# Design review: a minibinder against a Mycenaceae phospholipid scramblase

Target, phospholipid scramblase from Mycenaceae: MLNPYAMQGWQNPAGSSSSSSSSSTRPSIFGALPFPSPDTLLPTFFAFRFTSFSPSILNCTVLGPGAPARPYFRILTDAPLPGVSVFQNAQGQNVALVQWKRHPEAEIRGVTPRQRTAELVALAPDRSSRSMMLNDSGITFMPRDNFIWLHSTATQPELLGRITRGQTSVTLELTGEAIHLGLLEAAVVATFLLQCGRNID

Starting binder: MTQSEAIELLDRYFGFEPGALQRALDALVSGTPEEIEALRNLIYGFEAEVREAGPEAYPEEILIAQDNFFWWADVAIERADQ

A model of the two together, with the target as the first chain:
Amino acid sequence: MLNPYAMQGWQNPAGSSSSSSSSSTRPSIFGALPFPSPDTLLPTFFAFRFTSFSPSILNCTVLGPGAPARPYFRILTDAPLPGVSVFQNAQGQNVALVQWKRHPEAEIRGVTPRQRTAELVALAPDRSSRSMMLNDSGITFMPRDNFIWLHSTATQPELLGRITRGQTSVTLELTGEAIHLGLLEAAVVATFLLQCGRNID
Amino acid sequence: MTQSEAIELLDRYFGFEPGALQRALDALVSGTPEEIEALRNLIYGFEAEVREAGPEAYPEEILIAQDNFFWWADVAIERADQ
Repeated sequence: MLNPYAMQGWQNPAGSSSSSSSSSTRPSIFGALPFPSPDTLLPTFFAFRFTSFSPSILNCTVLGPGAPARPYFRILTDAPLPGVSVFQNAQGQNVALVQWKRHPEAEIRGVTPRQRTAELVALAPDRSSRSMMLNDSGITFMPRDNFIWLHSTATQPELLGRITRGQTSVTLELTGEAIHLGLLEAAVVATFLLQCGRNID
Repeated sequence: MTQSEAIELLDRYFGFEPGALQRALDALVSGTPEEIEALRNLIYGFEAEVREAGPEAYPEEILIAQDNFFWWADVAIERADQ
């Protein structure tokens, strides 16, 4: 069974340029001065790009924000073990694994124990969202427009980030708060699972 | 370093034949029950020796490679036990 989020017909963001470039028409001083924000203003995002596909997100590098962009993770599949995707940090340590069995399983070191991917990134009964439940917090993933939006699962959800698919890359954007809460690894694994095209249910 | 480089580094550091640890992983995936049992015992023995020596016995690069290898070995052994 296909992952419905992987088969979602996201377009290249050319038709959504207003959402990605809307800040260019705004005063450049909004970060320097306190002023009322319009309801549509987005927080500052830190971008993590899945790129250098060989040939897909199953084998890629995740580059962090900054100039020059630095590798934060490397994702490798079928090596050294067939049917396993491994997430390696910048130090070369394995920090997450996905086992591609009939019912795939994933483990994120220090974040979640090994469990089925269907439980790790659980699809809501109405199929409108997915959720990832972590000990102290959770992330809801909801497709809207040309993005998958990430919000906290608290009673008053806060924006944590968004995922955008391009022609040759996938971009995960996170707020500073999401990163400070230690959600980067979980968000990276979730982005991979949602975008890799394999059945995760 | 790559996953292959990490495994090769361990071969060299511990004086194993080149490719030995990768062949052990491959055999855990596709070997006979007898081969898998023998390899399980060897890998558990290797891991016990590394744990007994402790982290101060090894350079950081070797510690990382060890940790990566034993995680893969655990996955492979678990598959063989199913």

All structures and binding outcomes here are predictions drawn from modelled interfaces, and none was measured.

## Helix 4 and the N-terminal region

The first variant made M1N and W71E in the starting binder, the initial template, and was predicted to be strongly deleterious. Binder W71 had lain against target N94, V95, A96, L97, E107 and R109, while the M1 backbone hydrogen-bonded to target Q88. The variant could not be placed reliably. Trading a broad aromatic ring for a carboxylate near target E107 was the likelier cause, though neither substitution was tested alone.

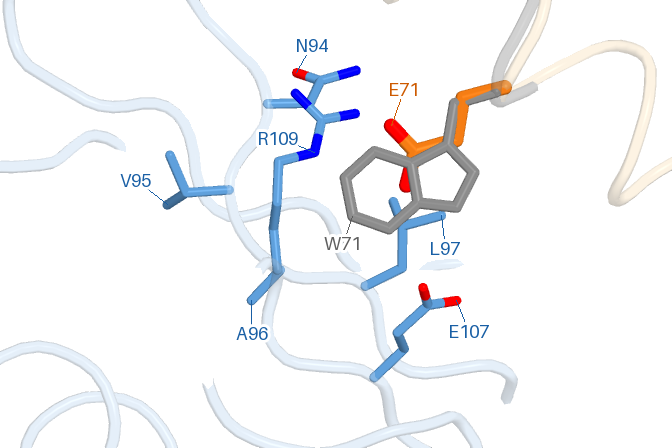
W71E is overlaid on the template's pose beside target N94, V95, A96, L97, E107 and R109, with the old side chain gray, the new one orange and target residues blue. Dashes in these pictures mark polar contacts in a single prediction; the description keeps to bonds found in a majority of the models.

W72S with V75M was also predicted to be highly deleterious. Binder W72 had covered target P80, L81 and N94, and V75 had met target L81 and Q99. No dependable complex emerged. Serine may have left the nonpolar P80–L81 loop uncovered, or methionine may have crowded it.

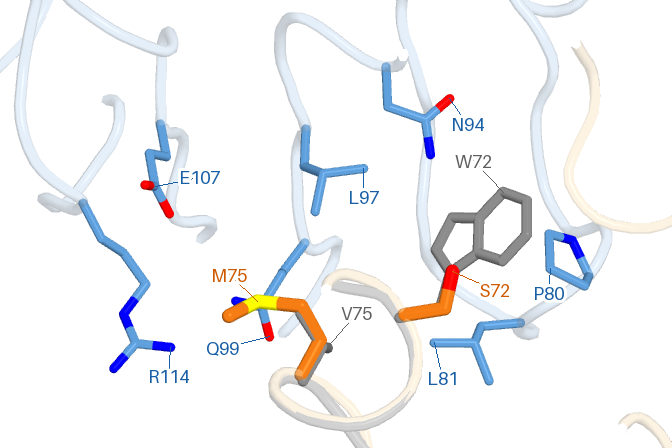
W72S and V75M are laid onto the template's pose near target P80, L81, N94, L97, Q99, E107 and R114.

For I7M with E78R, the prediction was deleterious. Methionine kept the contact that binder I7 had made with target P80. At binder position 78, however, a salt bridge to target R114 gave way to two neighbouring positive charges, suggesting repulsion as the main cost.

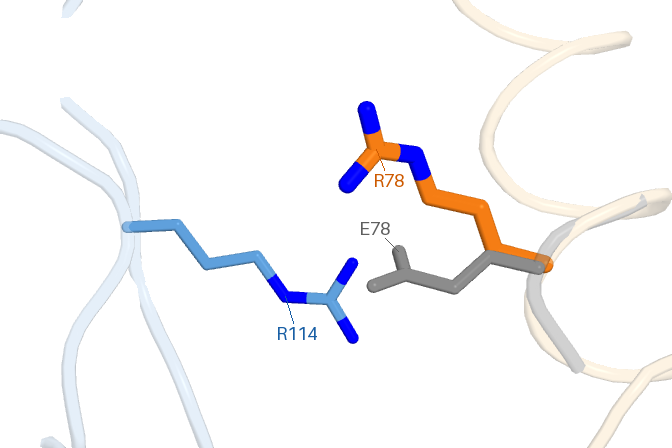
E78R is shown beside target R114.

## Helix 2 and the start of helix 4

L25E and E60K together were predicted to be neutral, and the template stayed. Binder L25 had rested on target P80 and L81, whereas glutamate made no lasting contact, nor did either residue at position 60. Binder Q3 lost target V86 and N94, and I7 lost target P80. New contacts may have compensated: binder Q3 and D67 hydrogen-bonded to the target's A79 backbone and Q93, respectively, and V75 reached target L97.

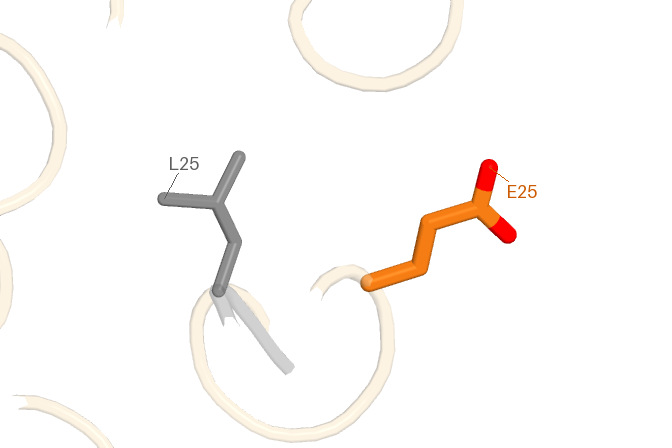
L25E is shown with the old binder laid onto the new pose and no target residue near enough to draw.

Pairing L25K with I64V was predicted to be deleterious. Lysine likewise left the target's P80–L81 loop, and binder Q3 and I7 suffered the same losses. V64 still touched target Q93, and binder R79 gained target L81. Since the previous variant had tolerated those losses, the difference might lie in lysine's charge, the smaller valine or the absence of the compensating hydrogen bonds.

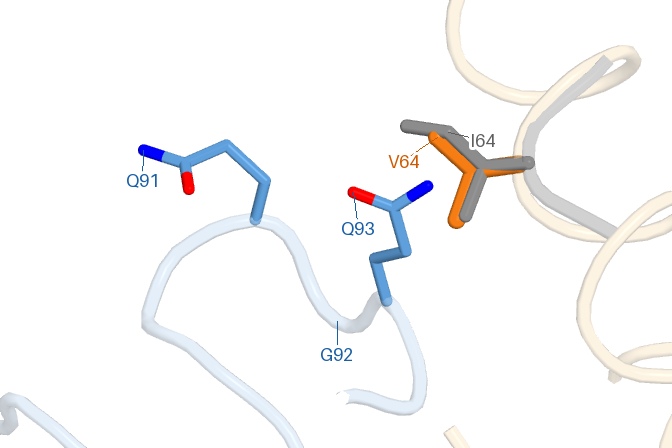
I64V appears with target Q91, G92 and Q93.

## The two ends of the binder

A strongly deleterious prediction followed for M1L with E78W, which gave no trustworthy pose. Binder M1 had bonded to target Q88 through its backbone, as leucine could in principle also do. Tryptophan could not reproduce the salt bridge from E78 to target R114, making it the more plausible culprit.

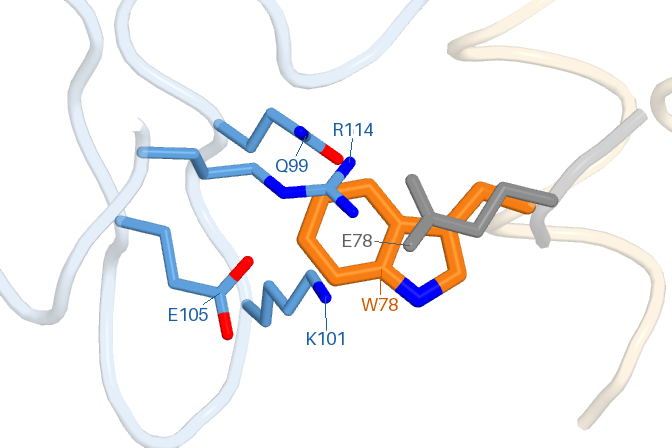
E78W is overlaid on the template's pose among target Q99, K101, E105 and R114.

Q3N alone was predicted to be neutral and was not adopted here. Binder Q3 had touched target L76, P80 and V86 and hydrogen-bonded to N94. The shorter amide kept P80 and bonded instead to target Q88 and the A79 backbone, apparently an even exchange.

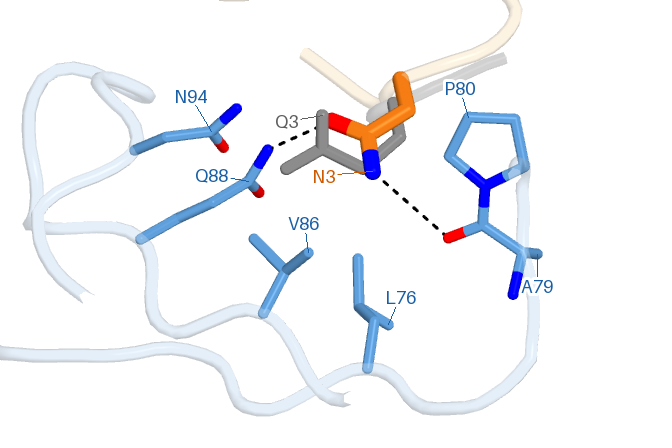
Q3N is shown with target L76, A79, P80, V86, Q88 and N94.

## Around target P80 and N94

Replacing two adjacent tryptophans, through W71V and W72K, was predicted to be severely deleterious. Their rings had spanned the target from P80 and L81 across to L97 and R109, and the variant had no reliable placement. A small branched residue and a flexible cation probably could not cover that surface.

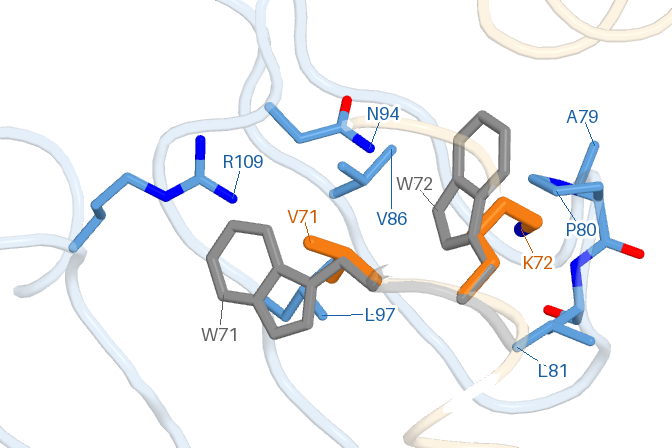
W71V and W72K are laid onto the template's pose with target A79, P80, L81, V86, N94, L97 and R109.

S4V with Q22S was predicted to be beneficial, and this variant became the template. Binder Q22 gave up a hydrogen bond to the target's P80 backbone, position 4 had no stable contact before or after, and binder V75 lost target Q99. These contacts did not explain the gain, and neither substitution could be credited separately.

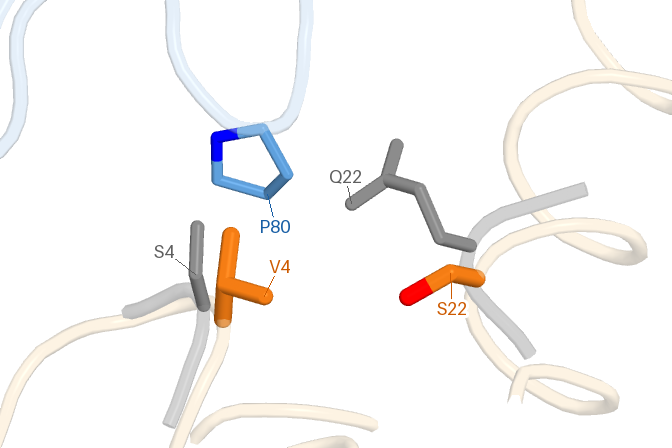
Q22S and S4V are shown with target P80.

On the new template, N68H alone was predicted to be strongly deleterious. Binder N68 had sat against target N94 and hydrogen-bonded to the backbone of G92 and N94. With histidine, no credible complex was modelled. Backbone hydrogen bonds demand precise geometry, which the larger ring probably could not supply.

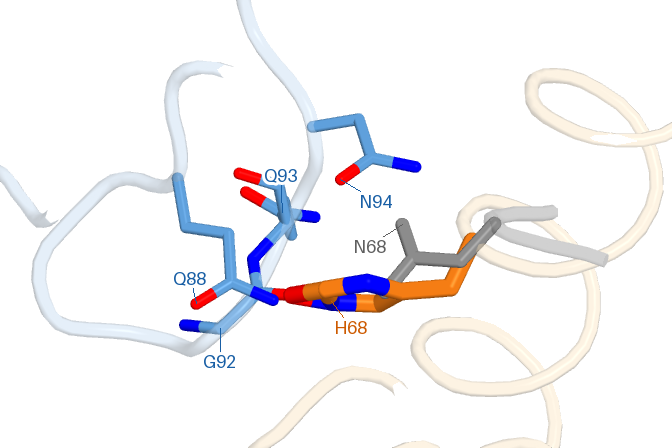
N68H appears beside target Q88, G92, Q93 and N94.

Q3N, now tried alongside V4 and S22, was predicted to be beneficial and joined the template. Asparagine again kept target P80 and exchanged the N94 bond for bonds to Q88 and the A79 backbone. The binder's M1 backbone also bonded to target R74, while L25 and V75 picked up target P80 and L97, respectively. In this background Q3 had already lacked its contacts with target L76 and V86, so shortening it may have cost less.

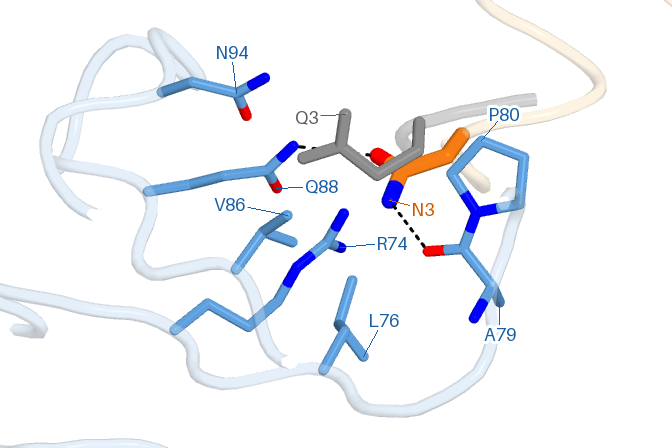
Q3N is shown among target R74, L76, A79, P80, V86, Q88 and N94.

## The polar contacts of helix 4

I64T combined with D67W was predicted to be highly deleterious. Binder I64 had leaned on target Q91 and Q93, and D67 had formed a salt bridge with target R109. The variant's pose was too uncertain to interpret, but a lost charge pair, added bulk and a more polar residue at 64 could each have contributed.

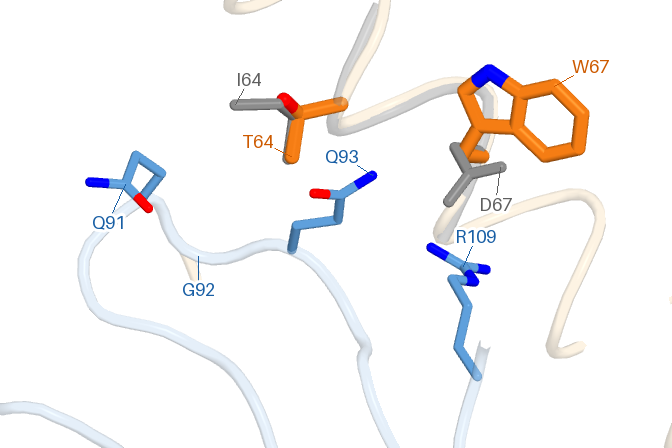
D67W and I64T are overlaid on the template's pose near target Q91, G92, Q93 and R109.

The prediction for N68Y with E78N was strongly deleterious too, again without a dependable pose. The pair removed both the amide that bonded to the backbone of target G92 and N94 and the charge that paired with target R114. Earlier variants at these binder positions suggested that either loss could matter.

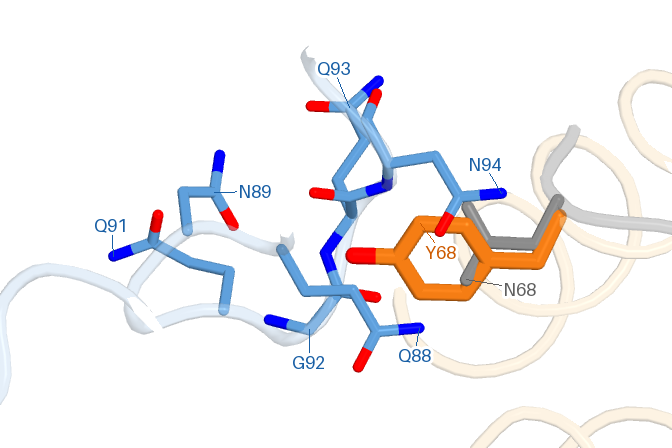
N68Y is laid onto the template's pose with target Q88, N89, Q91, G92, Q93 and N94.

## Facing the target's P80–L81 loop

By itself, W72L was predicted to be neutral, leaving the template unchanged. Binder W72 had touched target P80, L81, V86 and N94, while leucine reached only P80. The binder's N-terminus rearranged, perhaps offsetting this: the M1 backbone switched from target R74 to Q88, T2 met target L76, and N3 traded its bonds to target A79 and Q88 for one to N94.

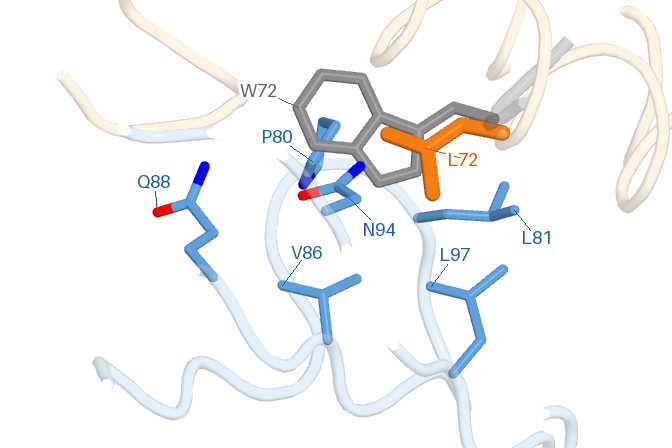
W72L is shown with target P80, L81, V86, Q88, N94 and L97.

L39A together with W72L was predicted to be beneficial, and both were kept. Binder L72 now touched target L81 as well as P80, and the N-terminus rearranged as before. Only L39A distinguished this variant from the previous one, yet position 39, in helix 3, had no persistent target contact with either side chain. Its effect was presumably indirect, perhaps through the way the binder's helices settled together.

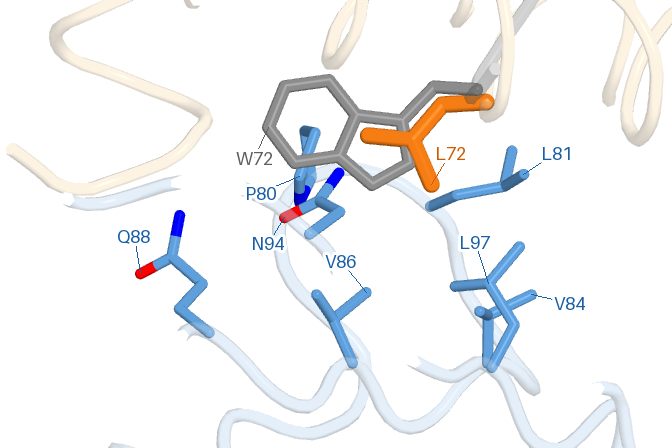
W72L appears with target P80, L81, V84, V86, Q88, N94 and L97.

## The interface as a whole

The best design carried Q3N, S4V, Q22S, L39A and W72L. Its interface was modelled with confidence, and its predicted binding was far better than that of the start.

Final binder: MTNVEAIELLDRYFGFEPGALSRALDALVSGTPEEIEAARNLIYGFEAEVREAGPEAYPEEILIAQDNFFWLADVAIERADQ

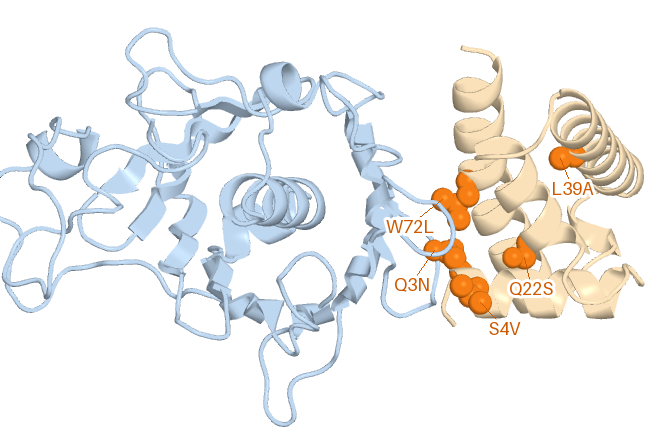
The final complex is shown with the target pale blue, the binder pale orange and side chains that differ from the start as orange spheres.

The predictions favored an interface carried by binder helix 4. At its centre, a compact amide, N68, bonded to the backbone of target G92 and N94, and a broad aromatic, W71, covered the target strands around L97. Acidic residues at binder 67 and 78 paired with target R109 and R114. Of these four positions, only 68 was tested alone.

The target's P80–L81 loop favored nonpolar partners, supplied by binder I7, L25, L72 and V75, although the L25 contact was dispensable in one variant. Leucine sufficed at 72 and did best with A39, while N3 helped only once V4 and S22 were present. The predictions argued against rings at binder 68, against giving up the acids at 67 and 78, and against small polar or charged residues at 72 or the loss of the aromatic at 71.